# Side-chain swaps in a minibinder for a Lactobacillus bacteriocin immunity protein

A leucine sits near the end of a helix in this Lactobacillus bacteriocin immunity protein, its oily side chain close to two positively charged arginines. A 91-residue minibinder faces this site, and each variant is built on, and compared with, the best design so far, the incumbent. All structures and binding outcomes here are computed predictions, not laboratory measurements.

Target sequence: MIISSPAKQLNSKLSSQEQEARQNGYLFAQLVRLYHTFDGRPGNEYSKLQDAIACVLDKIDQNDHPYAYTNKLVMFIEARHALRGLYLSPDQNKLLIDLRENTKRTNLNYVYLSAIDATSQFK

Starting binder: NEDDFDEKDVKRIIKILKNYLKELGKAKNIKDMKKLIKKFAKELKKNTGQFSQFKLIEDDLEDLIDEDVSAEEAKERFKKLLKILLKYFKN

A model of the two together, with the target as the first chain:
């Protein structure tokens, strides 16, 4: 390996399309993990959270503003936890923090101005 | 781009959130807390009523206003909410 010439960088670059697909895959995988952390919990509140996560997974599959919908979803879960005292495990909090940090630079206009039907899918 | 949610809107929302965090410390009983939460919900709706994510929170705020909780519990929940919202708007 170390025969490399000093004038040549040994980097591989992903195309913009490959970078987007990898990031969408990351969001999808993390949301699937979050979805399953609610498995078996009693009560409609947790199944409704799973329904909301499933709606966002569909948006990611459609490549429909995946960062914006993920950011909105994570804010919704954290806000409901604060206002209703829903239990979130340390693993769930870690997932939520990771998701928020990976979507915080998204264009918030779509999150804040999107159609009401997107939010009804979370209720 | 010119129709976008702009920096002025973000700054206005952050100012609202910070003001309510400050006012939160002054509330001493459940009636004061519920009035403050009601005032927050109304002000947020007035300034951000087209923003869909705040519609999700409105129902939970109305439920908190109607819930039979102590002033300390209401204060803690509202404080957590305000800090979470600041986190998202400071991005």
């Amino acid at each position: 390996m170390i025969i490399s010439s000093p004038a040549k960088q040994l980097n591989s670059k992903l195309s913009s399309q490959e970078q987007e697909a990898r990031q969408n895959g990351y969001l999808f995988a993390q949301l699937v993990r979050l979805y399953h952390t609610f498995d078996g919990r009693p009560g409609n509140e947790y199944s409704k959270l799973q329904d909301a996560i499933a709606c966002v997974l569909d948006k990611i599959d459609q490549n429909d503003h995946p960062y914006a919908y993920t950011n909105k979803l994570v804010m919704f879960i954290e806000a409901r936890h604060a206002l209703r005292g829903l239990y979130l495990s340390p693993d769930q909090n870690k997932l939520l923090i990771d998701l928020r940090e990976n979507t915080k630079r998204t264009n918030l206009n779509y999150v804040y101005l999107s159609a009401i039907d997107a939010t009804s899918q979370f209720k | 781009n010119e129709d976008d949610f702009d920096e002025k809107d973000v700054k206005r929302i952050i100012k609202i959130l910070k003001n309510y965090l400050k006012e939160l410390g002054k509330a001493k009983n459940i009636k004061d807390m519920k009035k403050l939460i009601k005032k927050f919900a109304k002000e947020l709706k007035k300034n951000t009523g087209q923003f869909s994510q705040f519609k999700l929170i409105e129902d939970d705020l109305e439920d908190l206003i109607d819930e039979d909780v102590s002033a300390e519990e209401a204060k803690e929940r509202f404080k957590k909410l305000l800090k979470i919202l600041l986190k998202y708007f400071k991005n």

## 1. Glutamate in place of Asp4

The predicted verdict on glutamate in place of the binder's Asp4 is much weaker binding. The longer side chain at this loop position still touches target Asn109 but loses its hydrogen bond there, perhaps by overreaching. Binder Phe51 also leaves target Tyr112.

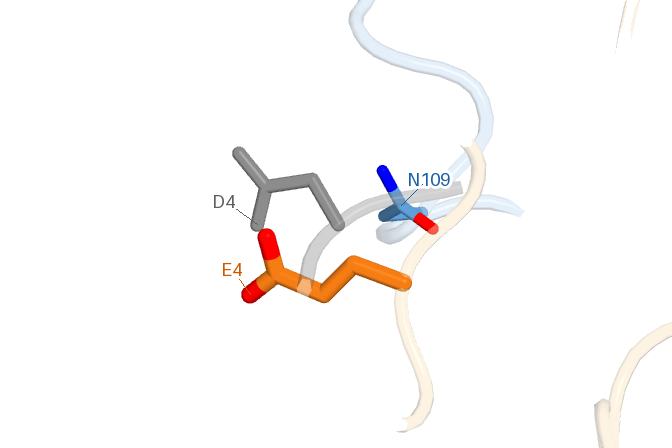
Glutamate in place of Asp4 beside target Asn109, with the old side chain gray, the new one orange and the target blue. Dashes in these pictures mark polar contacts in a single prediction; the description keeps to bonds found in a majority of the models.

## 2. Threonine in place of Gln53

Threonine in place of Gln53 probably leaves predicted affinity unchanged, so the incumbent stays. The shorter loop residue keeps contact with target Tyr112 but loses target Met75, a contact that seems dispensable.

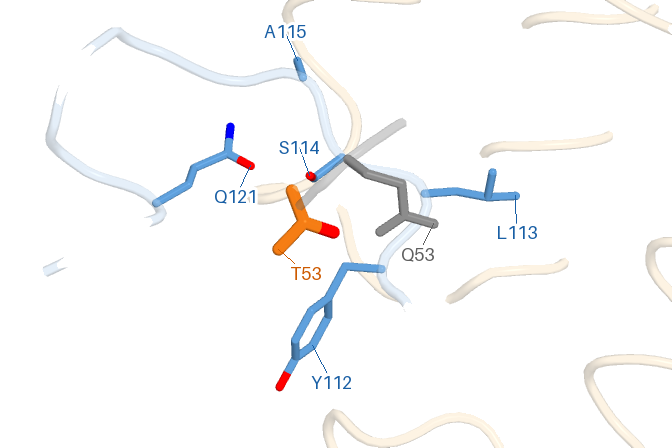
Threonine in place of Gln53 near target Tyr112 and Leu113, with the old binder laid onto the new pose.

## 3. Tyrosine in place of Asp59

With tyrosine in place of Asp59, the binder is predicted to hold far less tightly. The aspartate, in helix 3, only grazes target Arg84, whereas tyrosine rests against target Ala115. Some new contacts form, but binder Phe5 and Gln53 both lose target Tyr112, suggesting that the bulky ring disturbs the wider fit.

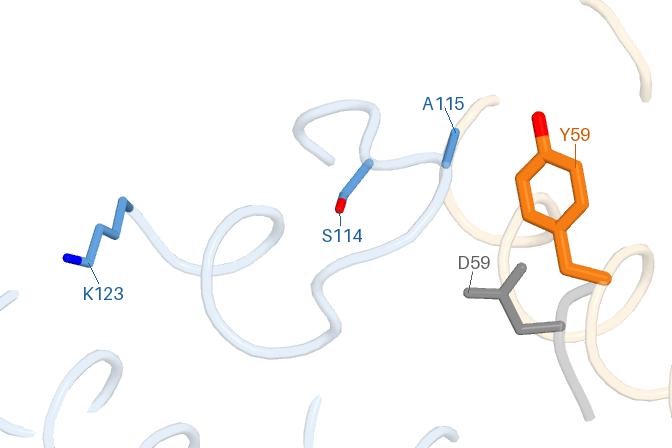
Tyrosine in place of Asp59, with target Ser114, Ala115 and Lys123.

## 4. Glutamate in place of Phe51

If the binder takes glutamate in place of Phe51, the complex is expected to form much less readily. This loop phenylalanine lies against target Tyr112 and Leu113, while glutamate finds no lasting partner. The binder shifts and loses its hydrogen bonds to target Asn109. A charge probably suits this hydrophobic patch poorly.

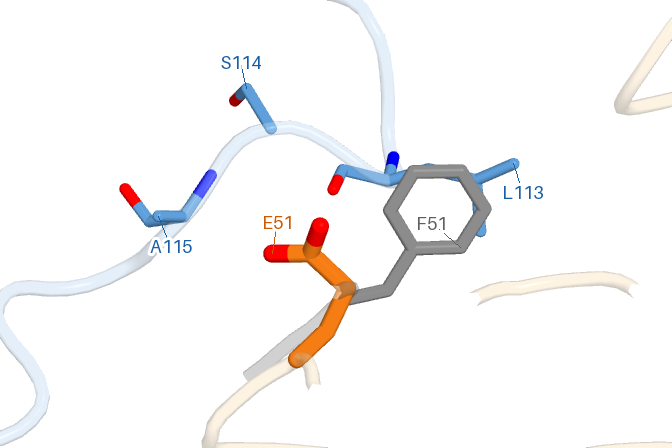
Glutamate in place of Phe51 near target Leu113 and Ala115, with the old binder laid onto the new pose.

## 5. Methionine in place of Arg77

For methionine in place of Arg77, the computed verdict is far worse binding. From helix 4, arginine touches target Leu83 and hydrogen-bonds to its backbone. Methionine cannot donate that bond, a plausible cause, although the variant's pose is too uncertain to interpret.

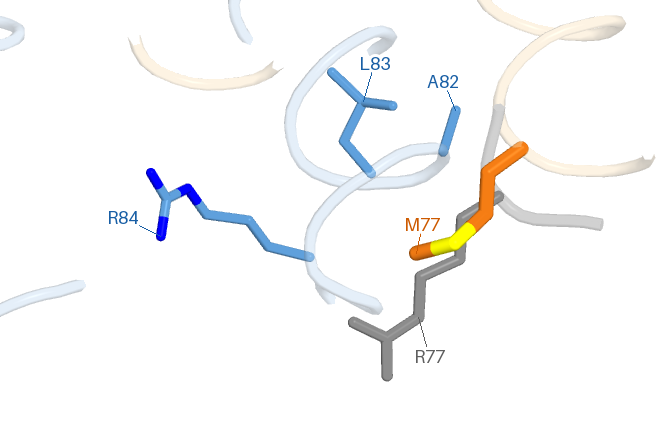
Methionine in place of Arg77, with target Ala82, Leu83 and Arg84.

## 6. Swaps at Phe51, Asp60 and Asn91

Tryptophan in place of Phe51, valine in place of Asp60 and aspartate in place of Asn91 together flag a predicted affinity loss. Valine, in helix 3, still touches target Arg80, Leu83 and Arg84 but cannot form aspartate's two salt bridges. Tryptophan makes no consistent contact, the terminal Asp91 only brushes target Lys104, and the binder moves. No single swap can be blamed.

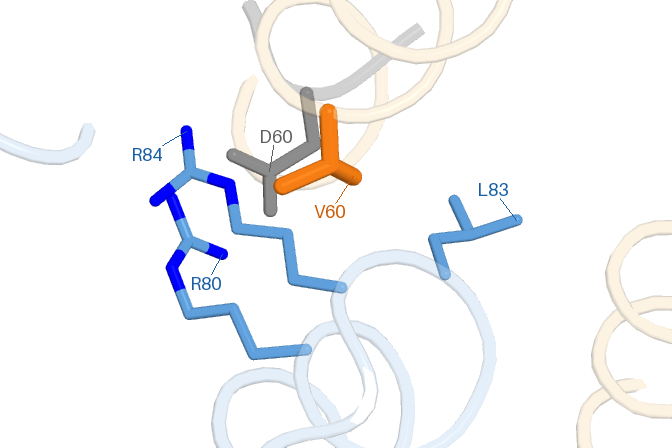
Valine in place of Asp60, with target Arg80, Leu83 and Arg84.

## 7. Arginine in place of Lys87

With arginine in place of Lys87, the modelled binder holds about as tightly, and the swap is not kept. Either residue, in helix 4, forms a salt bridge with target Glu78 while lying against the like-charged target Arg100, so the chemistry hardly changes.

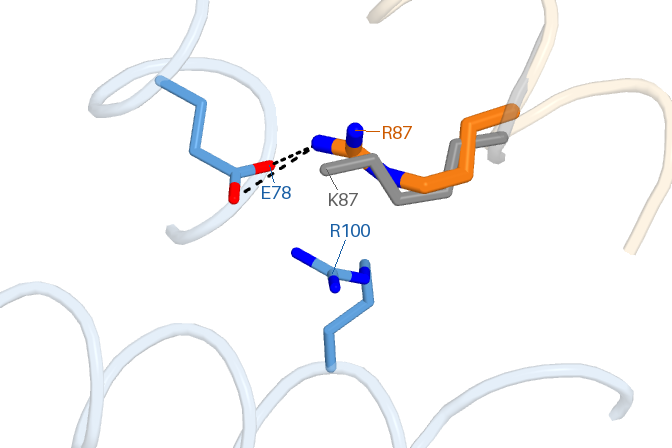
Arginine in place of Lys87, with target Glu78 and Arg100.

## 8. Phenylalanine in place of Leu81

If the binder takes phenylalanine in place of Leu81, the complex is predicted to form more readily, and this variant becomes the incumbent. Both side chains reach from helix 4 to target Ala79 and Leu83, but the ring may better fill the space over the small alanine.

Hydrogen bonds from binder Asp4 to target Asn109 and from binder Ser52 to target Lys72 disappear. Losing the Asp4 bond is therefore unlikely to explain variant 1 fully.

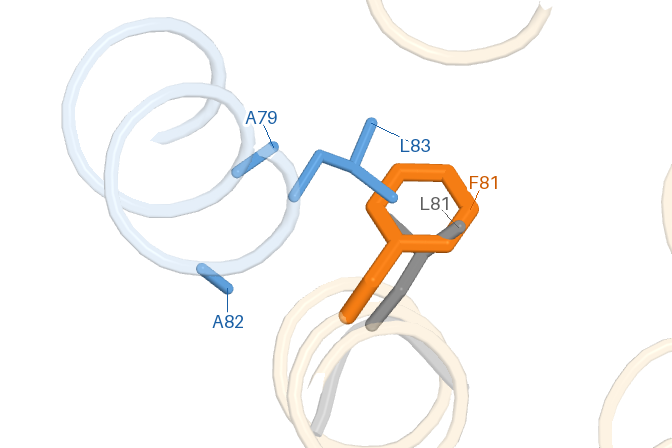
Phenylalanine in place of Leu81, with target Ala79, Ala82 and Leu83.

## 9. Swaps at Glu7, Phe54 and Leu56

With glutamine in place of Glu7, methionine in place of Phe54 and asparagine in place of Leu56, computed affinity turns out much lower. Position 7, in helix 1, loses a faint contact with target Leu108, and the loop methionine meets target Leu113. In helix 3, position 56 leaves target Phe76 for target Ile116. The binder shifts, and its Leu61 and Arg77 no longer rest on target Leu83. Lost hydrophobic packing may be responsible, but the swaps cannot be separated.

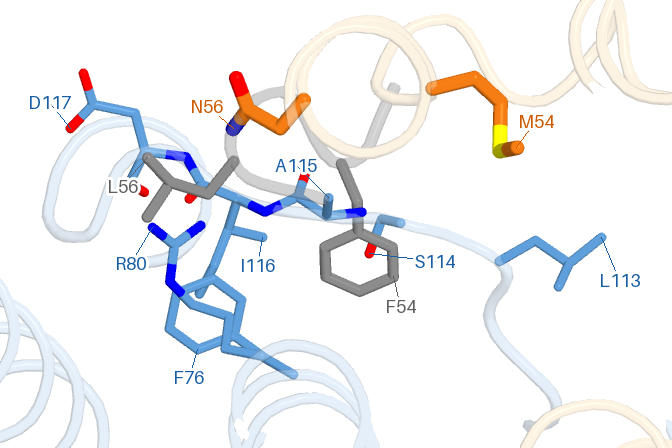
Asparagine in place of Leu56 and methionine in place of Phe54, near target Phe76, Leu113 and Ile116.

## 10. Swaps at Lys87, Tyr88 and Asn91

For arginine in place of Lys87, phenylalanine in place of Tyr88 and glutamine in place of Asn91, the predicted verdict is improved binding. All three join Phe81 in the incumbent.

Arg87 keeps the salt bridge to target Glu78. In helix 4, Phe88 gives up tyrosine's hydrogen bonds to target Glu78 and the target backbone, settling against target Met75 and Tyr112. Position 91 trades a contact with target Lys104 for a hydrogen bond to target Asn71. Arginine alone is neutral in variant 7, which points toward the other two swaps without isolating either.

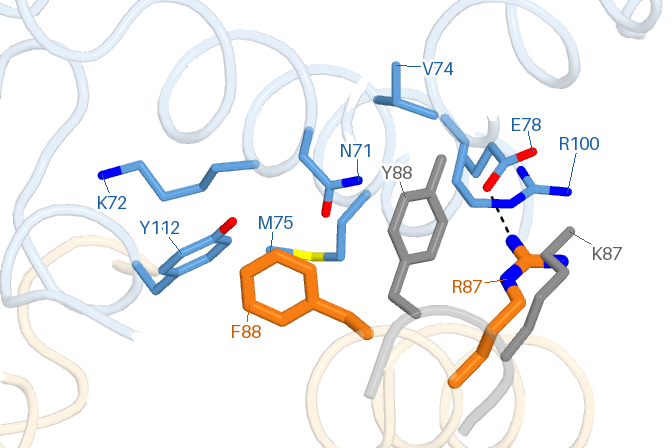
Phenylalanine in place of Tyr88 and arginine in place of Lys87, near target Met75, Glu78, Arg100 and Tyr112.

## 11. Proline in place of Ser52

Proline in place of Ser52 registers as roughly neutral for predicted affinity and is not adopted. This loop serine has no stable partner in the incumbent. Proline touches target Ala118 and Thr119, so added contact need not bring a gain.

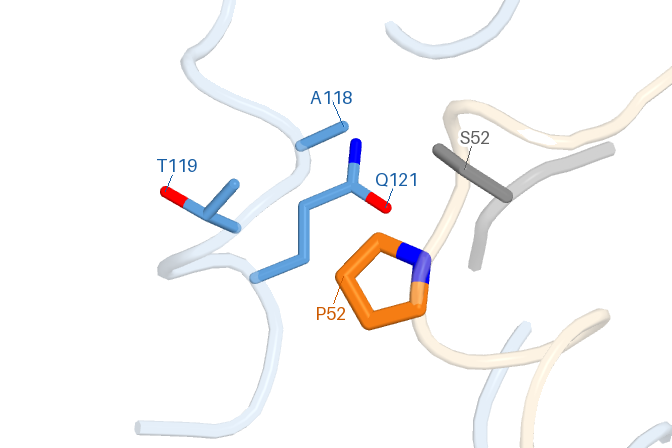
Proline in place of Ser52 near target Ala118 and Thr119, with the old binder laid onto the new pose.

## 12. Swaps at Leu56, Lys80 and Phe88

With isoleucine in place of Leu56, glutamine in place of Lys80 and aspartate in place of Phe88, the modelled binder holds far less tightly. Isoleucine retains target Phe76, while glutamine, in helix 4, only skims target Ala82. Aspartate hydrogen-bonds to target Tyr112 but loses the ring's packing against it and target Met75. Putting a charge on that nonpolar surface may be costly, though this variant alone cannot show it.

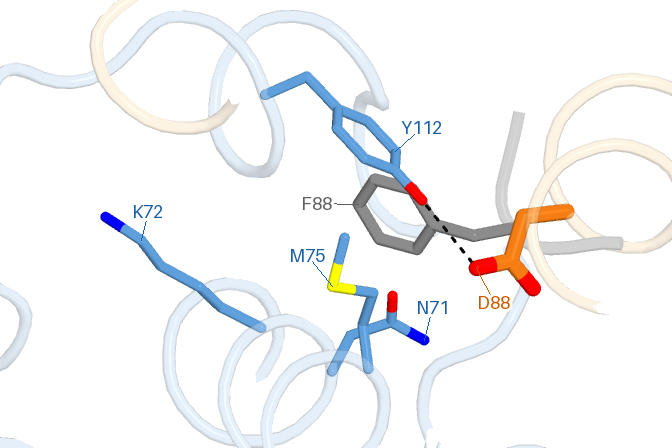
Aspartate in place of Phe88, with target Asn71, Lys72, Met75 and Tyr112.

## 13. Methionine in place of Arg87

Given methionine in place of Arg87, the complex is expected to form less readily. Methionine still touches target Arg100 and removes the like-charge pairing, but forfeits the salt bridge to target Glu78. That attraction apparently outweighs the repulsion.

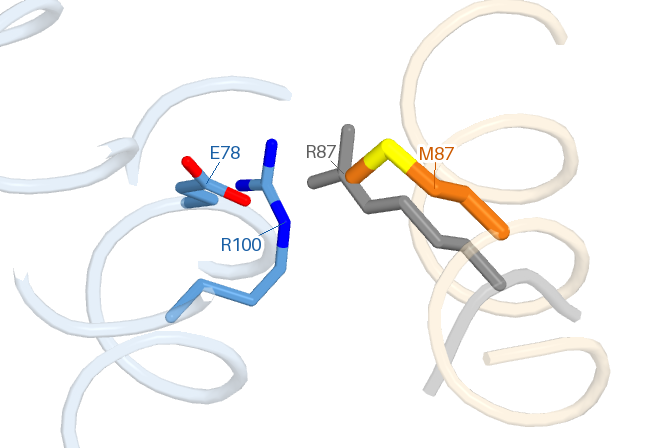
Methionine in place of Arg87, with target Glu78 and Arg100.

## 14. Glutamine in place of Lys80

Predicted affinity with glutamine in place of Lys80 turns out about the same, and lysine stays. Contact with target Ala82 fades at little apparent cost, making this swap an unlikely cause of the drop in variant 12.

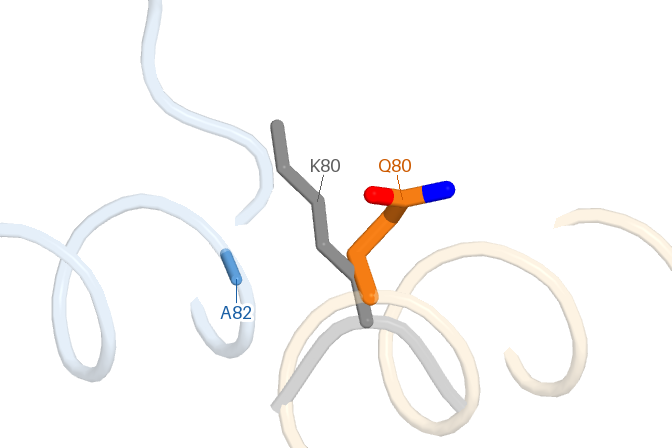
Glutamine in place of Lys80, with target Ala82.

## 15. Glutamate in place of Asp60

The computed verdict on glutamate in place of Asp60 is much weaker binding. The salt bridges to target Arg80 and Arg84 survive, but close packing against them and target Leu83 does not. Binder Ile84 also loses target Ala79. The extra methylene may hold the surfaces apart even though the charges match.

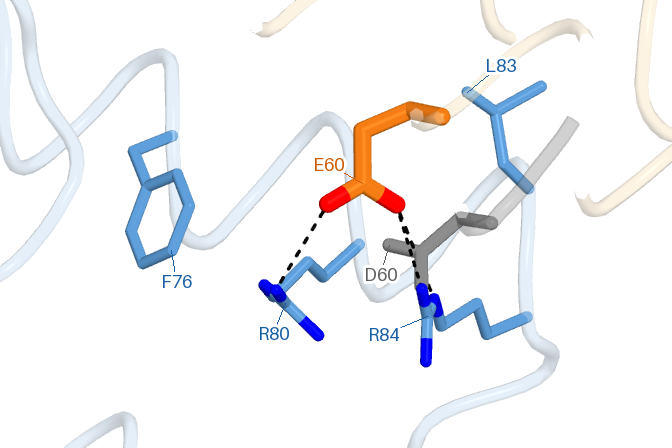
Glutamate in place of Asp60, with target Phe76, Arg80, Leu83 and Arg84.

## 16. Arginine in place of Lys34

Arginine in place of Lys34 signals little change in predicted affinity and is not carried forward. Neither side chain at this helix 2 position engages the target consistently.

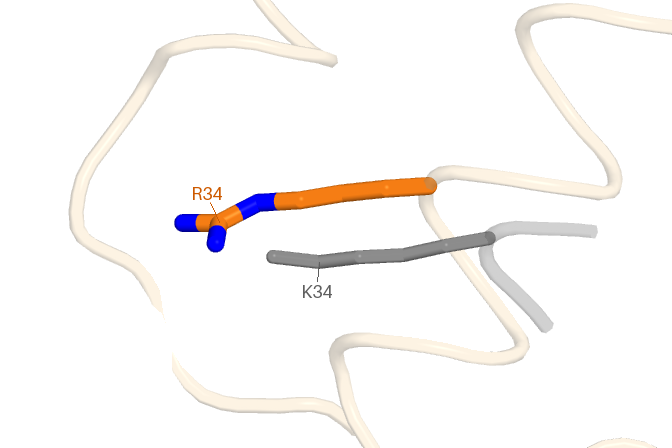
Arginine in place of Lys34, with no target residue near enough to draw.

## 17. Isoleucine in place of Leu56

With isoleucine in place of Leu56, the binder is predicted to hold about as tightly, and the incumbent stands. Both hydrophobic isomers lie against target Phe76. Two of variant 12's swaps are thus neutral alone, leaving Asp88 as the likeliest source of that loss.

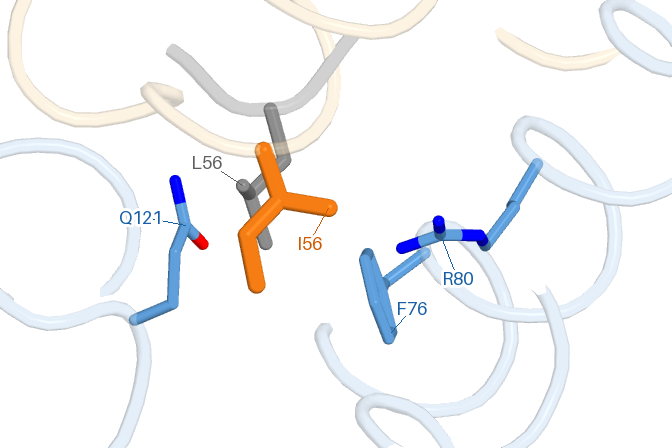
Isoleucine in place of Leu56, with target Phe76, Arg80 and Gln121.

## The resulting design

The best design is variant 10, carrying Phe81, Arg87, Phe88 and Gln91. It is predicted to bind far better than the start, with a confidently modelled interface.

Final binder: NEDDFDEKDVKRIIKILKNYLKELGKAKNIKDMKKLIKKFAKELKKNTGQFSQFKLIEDDLEDLIDEDVSAEEAKERFKKFLKILLRFFKQ

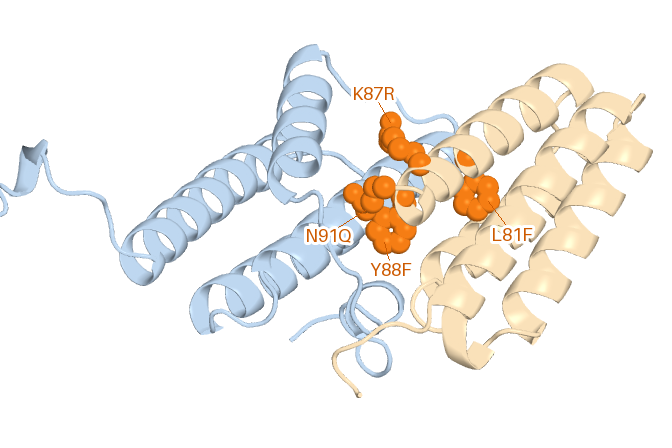
The whole final complex, with the target pale blue, the binder pale orange and side chains that differ from the start as orange spheres.

## What this target wants from a binder

The predictions favor hydrophobic packing from binder helices 3 and 4: phenylalanine at 81 over target Ala79 and Leu83, leucine or isoleucine at 56 against target Phe76, and probably an aromatic ring at 88 against target Met75.

Around that core, they favor well-fitted polar residues. Binder position 60 suits the short aspartate, paired with target Arg80 and Arg84. Position 77 suits an arginine that reaches the backbone of target Leu83, and position 87 a positive charge for target Glu78.

Binder positions 34, 52, 53 and 80 tolerate the swaps tried. The predictions argue against lengthening the binder's Asp4 or Asp60, placing tyrosine at 59, exchanging Arg77 or Arg87 for methionine, and replacing the ring at 51, or probably at 88, with an acid.